User: The target is a type II toxin-antitoxin system RelE/ParE family toxin from Weissella confusa.

Target sequence: MPGEYEVNITNAFQNDLDEIHEYLSSNFSEEVTQRVMARLIADIERLETSPRLGIPLRNFHPELNTNAMRIVSEKHIIIYEIDEHCFVIDLLRLIRGERNYIQELFSK

Starting nanobody, numbered sequentially along the chain: QVQLQESGGGLVQAGGSLRLSCAASGNTFSIRTMGWYRQAPGKEREFVAAIRRDGRPAYADSVKGRFTISRDNAKNTVYLQMNSLKPEDTAVYYCASRPDDYWGQGTQVTVSS

Here is the predicted structure of the unmutated complex.
């Protein structure tokens, strides 16, 4: 369908996802871990049809020169960018919501 | 890591054609979209064309109908056929890939009137 976006995972996002999975597995049951991971994946997939579900990061941090967007899923923050030229979304970072995610954006 | 290598640039008269190629090597499995950007002297780098892994192309308005992007996924190579070239198309053309940003060194295209 026109307007369908291809969601792509950066190396940084993949590493973040692995770290979150390890955190959940170490601190919670397998059932909880799988539920949280499934919800994260489902919210990511929703971006394929609704890329502007998130809020521009600059709404929260106007000092940043960025076009990145954020969405909250299961107490995690998903940072992504939309490329309207190509109908592509790049997933940039996945951060636990209690961390200073500005610092996470510029590290690792 | 990914390395991108452009070829096919050169000098051509207005109205002529050129075909650019960009080959990706290294860990190419992670490449999803490949594309072309250009930068003329004194100007910012601008989008020209891109093509997703599934073959869906996208073009800047300034090149629609004149440029055609294609890719060969088996060779991890993207092509830009540039027809009806104009002096304003003169620039260094850069190949880029995503979602992780990798860039080639660029190839000069010069269109004389």
């Amino acid at each position: 369908m026109p307007g369908e976006y291809e969601v792509n995972i950066t190396n940084a996002f993949q590493n973040d996802l692995d770290e979150i999975h390890e955190y959940l597995s170490s601190n919670f049951s397998e059932e909880v871990t799988q539920r949280v991971m499934a919800r994260l994946i489902a919210d990511i997939e929703r971006l394929e049809t609704s890329p502007r579900l998130g809020i521009p990061l600059r709404n929260f941090h106007p000092e940043l020169n960025t076009n990145a967007m954020r969405i909250v899923s299961e107490k995690h923050i998903i940072i992504y960018e939309i490329d309207e030229h190509c109908f592509v979304i790049d997933l940039l970072r996945l951060i636990r919501g209690e961390r200073n995610y500005i610092q996470e954006l510029f590290s690792k | 890591q990914v390395q991108l290598q452009e070829s096919g640039g050169g000098l051509v008269q207005a109205g002529g054609s050129l075909r650019l190629s960009c080959a990706a090597s290294g860990n190419t499995f992670s490449i999803r979209t490949m594309g072309w950007y250009r930068q003329a002297p004194g100007k910012e780098r601008e989008f020209v064309a891109a093509i997703r892994r599934d073959g869906r192309p996208a073009y800047a308005d300034s090149v629609k109908g004149r440029f055609t992007i294609s890719r060969d996924n088996a060779k991890n190579t993207v092509y830009l056929q540039m027809n009806s070239l104009k002096p304003e198309d003169t620039a260094v053309y850069y190949c880029a890939s995503r979602p992780d940003d990798y860039w080639g060194q660029g190839t000069q295209v010069t269109v004389s009137s």

Reply: All structures and binding changes here are computed, reflecting how a model rates each variant's interface, and none is measured.

User: What does R52N+P99S+D100Y do to the starting design?

Reply: It is predicted to be very harmful. Originally, the binder's Arg52 hydrogen-bonds to the backbone of target Phe87, Pro99 rests against target Asn8, Ile9, Thr10 and Asp90, and Asp100 hydrogen-bonds to target Asn11. The variant has no reliable placement, and the blame cannot be divided. The start remains the incumbent, the best design so far and the base for the next.

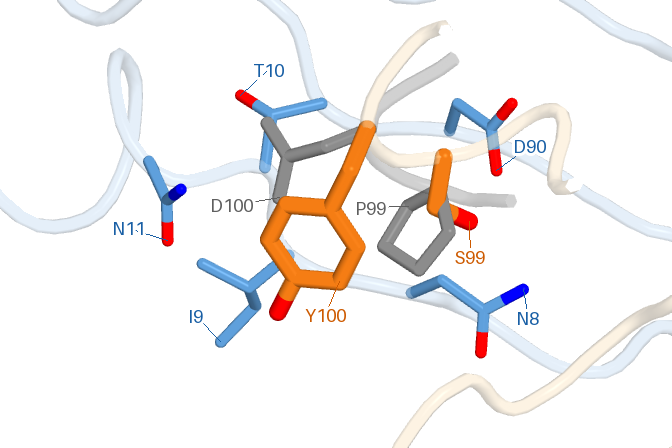
P99S+D100Y overlaid on the earlier pose near target Asn8, Thr10 and Asn11, with old side chains gray, new ones orange and target residues blue. The close-ups each come from a single predicted structure, whose polar contacts are dashed; the discussion ignores those that don't recur across predictions.

User: What about R32L?

Reply: Predicted binding diminishes sharply. Arg32 in the binder's CDR1 forms a salt bridge with target Glu6 and leans on Asn8. The model cannot place the leucine variant with confidence, perhaps because a hydrocarbon side chain offers these polar neighbors neither charge nor hydrogen bonds.

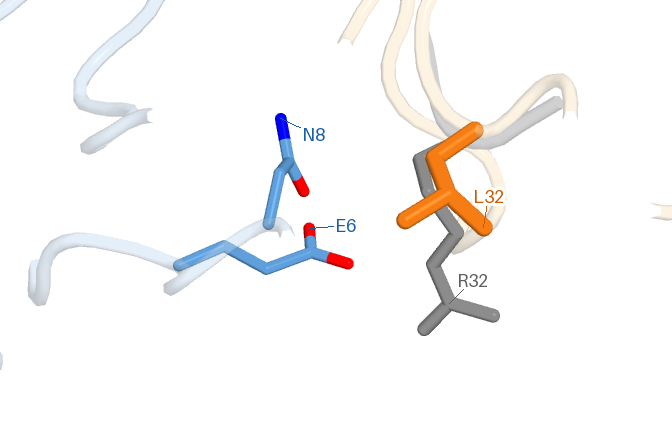
R32L beside target Glu6 and Asn8.

User: And T33I, next door?

Reply: This substitution is predicted to be highly harmful. The binder's Thr33 only grazes target Glu6, Asn8 and Val88, so its contacts hardly explain why the pose becomes uncertain. Isoleucine keeps the branched shape but adds bulk and lacks the hydroxyl, and either could matter.

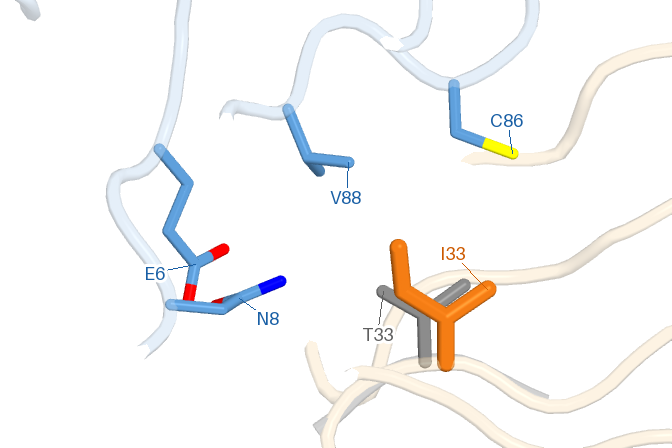
T33I with target Glu6, Asn8 and Val88.

User: How does R52Y fare?

Reply: It is predicted to diminish binding greatly. Besides bonding to the target's Phe87 backbone, Arg52 in CDR2 lies against target Glu6 and Val88. No dependable pose emerges with tyrosine, whose rigid, uncharged ring probably cannot mimic arginine's flexible reach and hydrogen-bond donors.

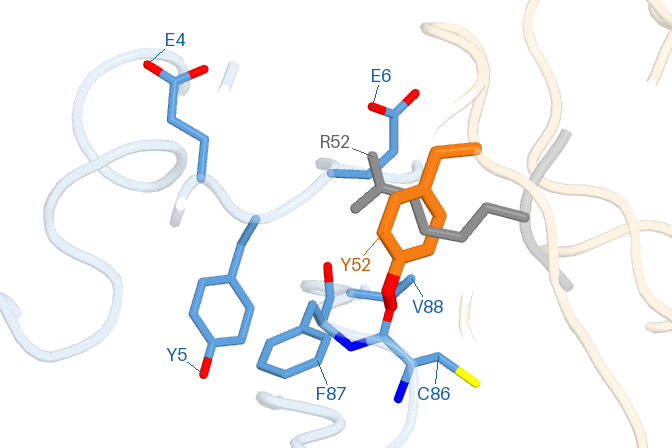
R52Y among target Glu6, Phe87 and Val88.

User: What happens with T33N+R56K+D100N?

Reply: The combination is predicted to be very harmful. It alters the binder's lightly touching Thr33, the Arg56 that rests on target Phe87, and the Asp100 bonded to target Asn11. Each swap looks mild, yet together they leave the placement unresolved, with no single culprit identifiable.

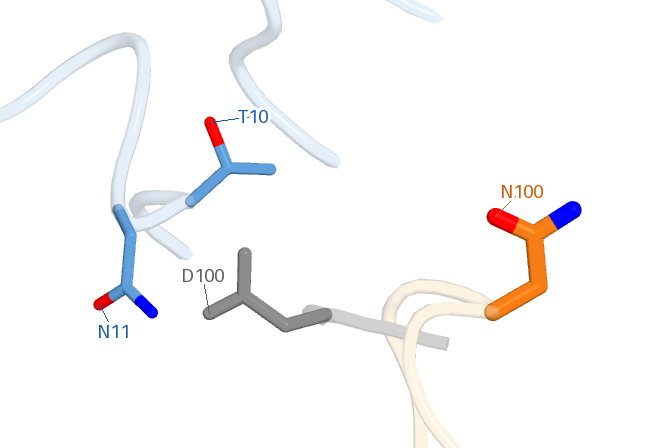
D100N overlaid on the earlier pose beside target Thr10 and Asn11.

User: What does R98W do?

Reply: The prediction is that it strongly diminishes binding. Arg98 in CDR3 makes salt bridges to the target's Asp83 and Asp90. Tryptophan brings a large neutral ring to this acidic pair, which may be why the model finds no convincing arrangement.

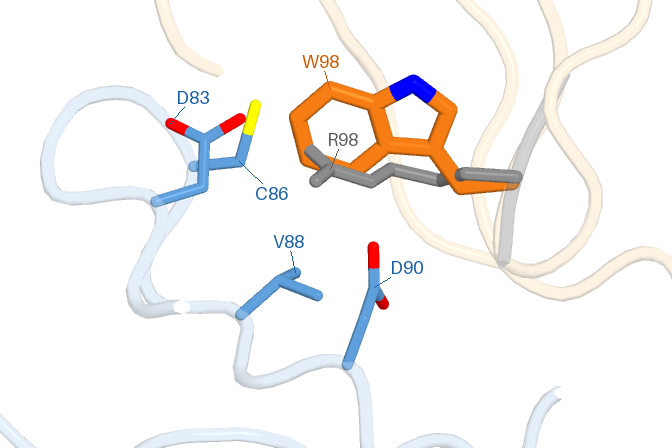
R98W overlaid on the earlier pose near target Asp83 and Asp90.

User: And D100E on its own?

Reply: It is predicted to boost binding, and this design becomes the incumbent. Asp100 touched target Thr10 and hydrogen-bonded to Asn11, whereas the longer Glu100 holds no consistent contact. The gains lie in CDR1: Arg32 packs against target Glu6, and Thr33 hydrogen-bonds to it through both backbone and side chain. The benefit therefore seems indirect, perhaps a reseating of the loops.

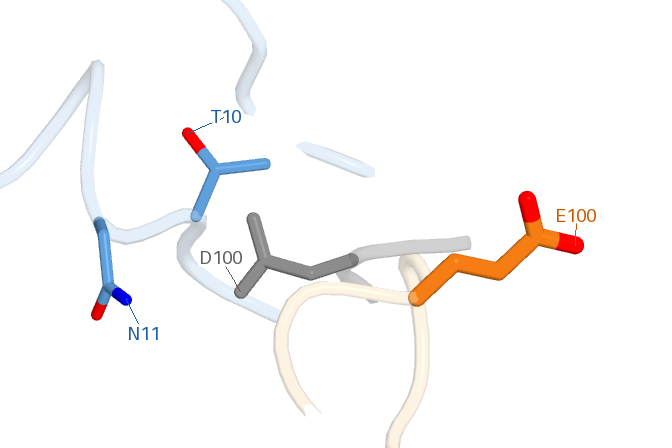
D100E with target Thr10 and Asn11.

User: What comes of adding T33K+A50R+D101E?

Reply: That is predicted to be severely harmful. In the incumbent, Thr33 hydrogen-bonds to target Glu6 and Asn8, Ala50 brushes target Cys86, and Asp101 contacts target Thr10 and the Asn11 backbone. All three side chains lengthen, and no trustworthy pose results. Crowding is plausible, though where is unclear.

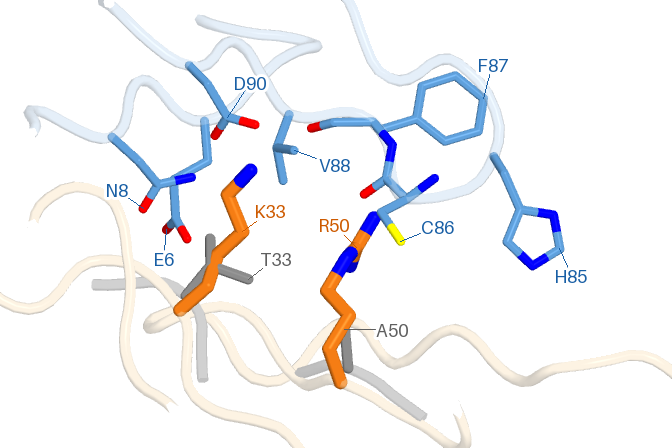
T33K+A50R overlaid on the earlier pose near target Glu6, Asn8 and Cys86.

User: How about R52Q?

Reply: Binding is predicted to diminish, so the incumbent stays. Its Arg52 bonds to the target backbone at both Glu4 and Phe87. Glutamine keeps the Phe87 bond and the contact with Glu6, but loses Glu4 and Val88. Elsewhere, contacts shift both ways, with the binder's Pro99 gaining target Ile9 and Ala58 losing target His85. A shorter, neutral donor apparently does only part of arginine's job.

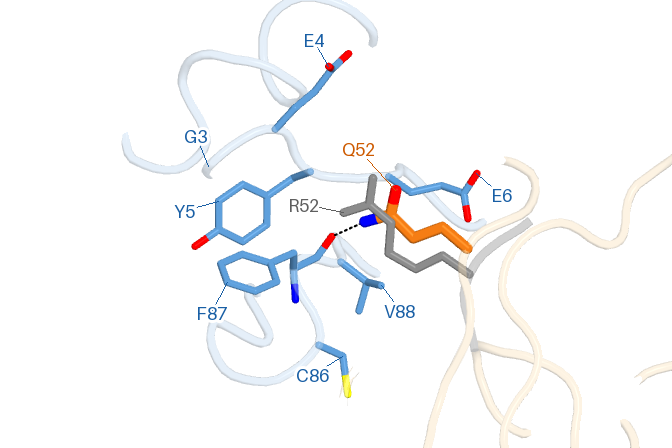
R52Q with target Glu4, Glu6, Phe87 and Val88.

User: What is the effect of T33H?

Reply: It is predicted to be very harmful. The incumbent's Thr33 sits against target Val88 while bonding to Glu6 and Asn8, and with histidine the docking is uncertain. Since isoleucine also fared badly, the site probably favors a small side chain with a hydroxyl.

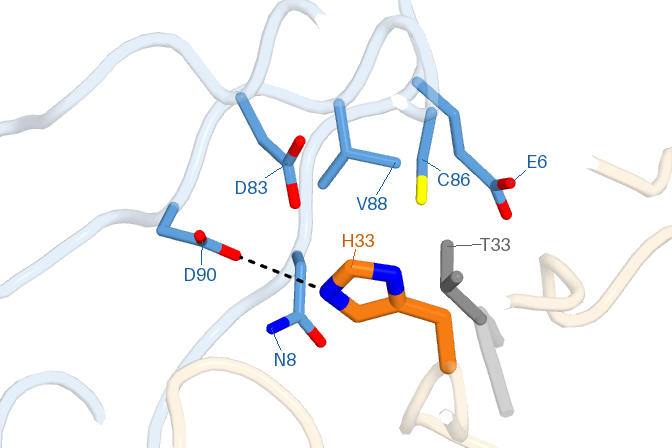
T33H among target Glu6, Asn8 and Val88.

User: And A50G+R56Y+E100V?

Reply: This set is predicted to be helpful and is carried forward as the incumbent. The binder's Tyr56 keeps arginine's contact with target Phe87 and adds Pro2, both ring-shaped partners that suit an aromatic side chain. The binder's Arg52 also reaches Pro2, while Arg98 leaves target Asn8. Gly50 gives up a faint touch on target Cys86, and Val100, like glutamate, makes no lasting contact. Tyrosine is a tempting explanation, but no design isolates it.

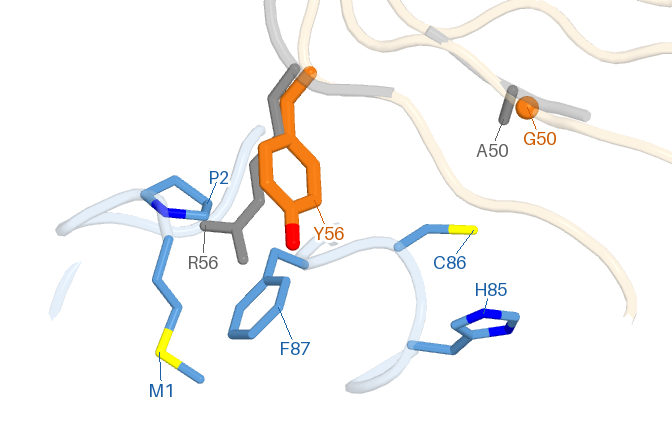
R56Y+A50G near target Pro2, Cys86 and Phe87.

User: What does D54I+P99N+D101L do?

Reply: It is predicted to diminish binding drastically. The binder's Asp54 lies near the like-charged target Glu6, so removing it might seem attractive. However, the design also replaces Pro99, which fits against target Asn8, Thr10 and Asp90, and Asp101, which bonds to the target's Asn11 backbone. With no credible pose, any benefit at position 54 stays hidden.

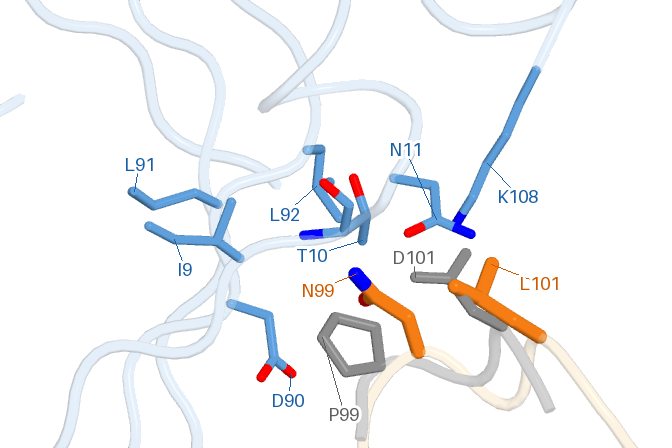
P99N+D101L overlaid on the earlier pose near target Thr10, Asn11 and Asp90.

User: How does R98Y compare?

Reply: It is predicted to be strongly harmful. Tyrosine packs against target Asp83 and Cys86, but the salt bridges to Asp83 and Asp90 vanish. In CDR1, Arg32's packing and Thr33's backbone bond to target Glu6 also go, despite new contacts elsewhere, such as the binder's Phe47 on target His85. As with tryptophan, a ring seems a poor replacement for positive charge.

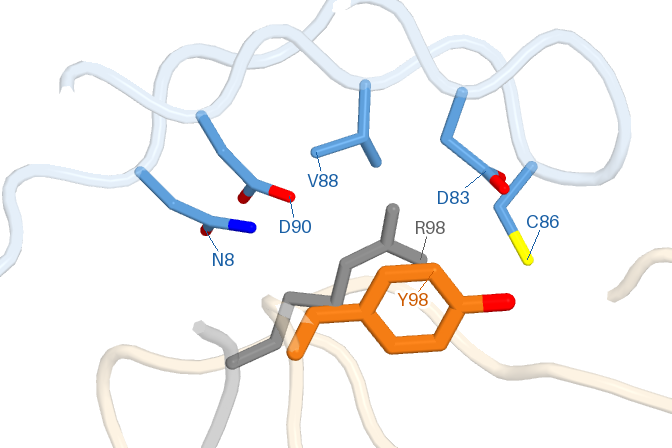
R98Y with target Asp83, Cys86 and Asp90.

User: What about R52N+P99D+Y102W?

Reply: Predicted binding diminishes steeply, and the model settles on no clear placement. Asparagine may be too short for Arg52's bonds to the target backbone, Asp99 could repel target Asp90, and tryptophan lacks the hydroxyl of Tyr102, which hydrogen-bonds to target Asn11. Their separate effects are unknown.

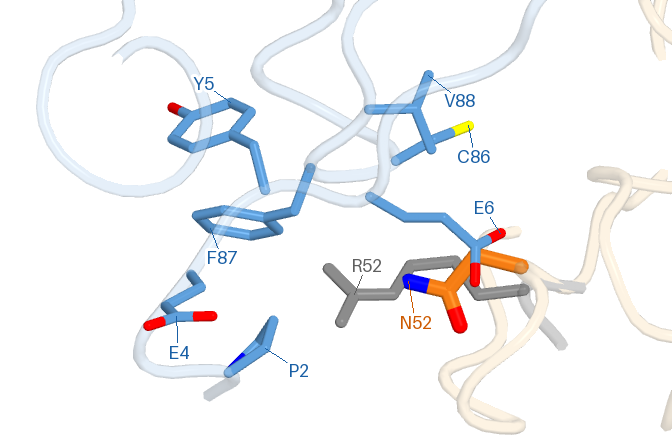
R52N overlaid on the earlier pose near target Glu4, Glu6 and Phe87.

User: And R52T alone?

Reply: The substitution is predicted to be very harmful. The incumbent's Arg52 spans target Pro2, Glu4, Glu6, Phe87 and Val88, while the threonine variant cannot be positioned reliably. Together with tyrosine and glutamine, this suggests that both length and a charged, hydrogen-bonding tip matter.

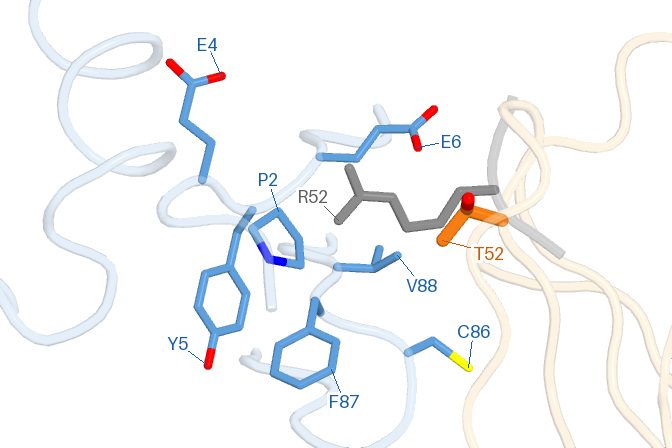
R52T among target Pro2, Glu4, Glu6, Phe87 and Val88.

User: What happens with R98F+P99Y+D101H?

Reply: It is predicted to diminish binding heavily, and the pose is left in doubt. Aromatic rings displace CDR3 residues that bridged target Asp83 and Asp90, rested on Asn8 and Thr10, and bonded to Asn11. Losing Arg98 could suffice, judging by its single substitutions, but the others may contribute.

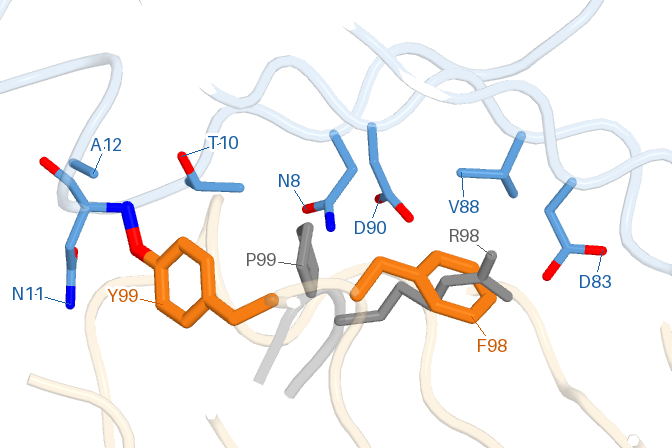
R98F+P99Y overlaid on the earlier pose near target Asn8, Thr10, Asp83 and Asp90.

User: Which design is best overall?

Reply: It is the one carrying A50G+R56Y+D100V relative to the start, reached by way of D100E. It is predicted to bind far better than the starting nanobody, although its interface is modelled with only moderate confidence.

Final sequence: QVQLQESGGGLVQAGGSLRLSCAASGNTFSIRTMGWYRQAPGKEREFVAGIRRDGYPAYADSVKGRFTISRDNAKNTVYLQMNSLKPEDTAVYYCASRPVDYWGQGTQVTVSS

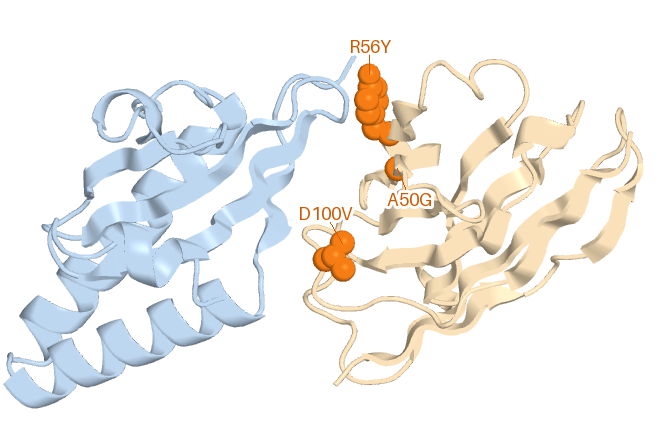
The final complex, with the target pale blue, the binder pale orange and side chains that differ from the start as orange spheres.

User: What does this target want from a binder?

Reply: The predictions favor polar anchors along the target's strands. On the binder, Arg98 pairs with target Asp83 and Asp90, and Arg52 reaches the target backbone at Glu4 and Phe87. Arg32 lies against target Glu6, while the small Thr33 hydrogen-bonds to Glu6 and Asn8.

Around these, the favored design has Tyr56 against target Pro2 and Phe87, Pro99 against Asn8 and Thr10, and Asp101 and Tyr102 bonded to Asn11, though these positions were only varied in combinations. Position 100 appears to need no direct contact, accommodating glutamate or valine.

The predictions argue against neutral rings at 98, bulkier side chains at 33, leucine at 32, and shorter or aromatic replacements for Arg52.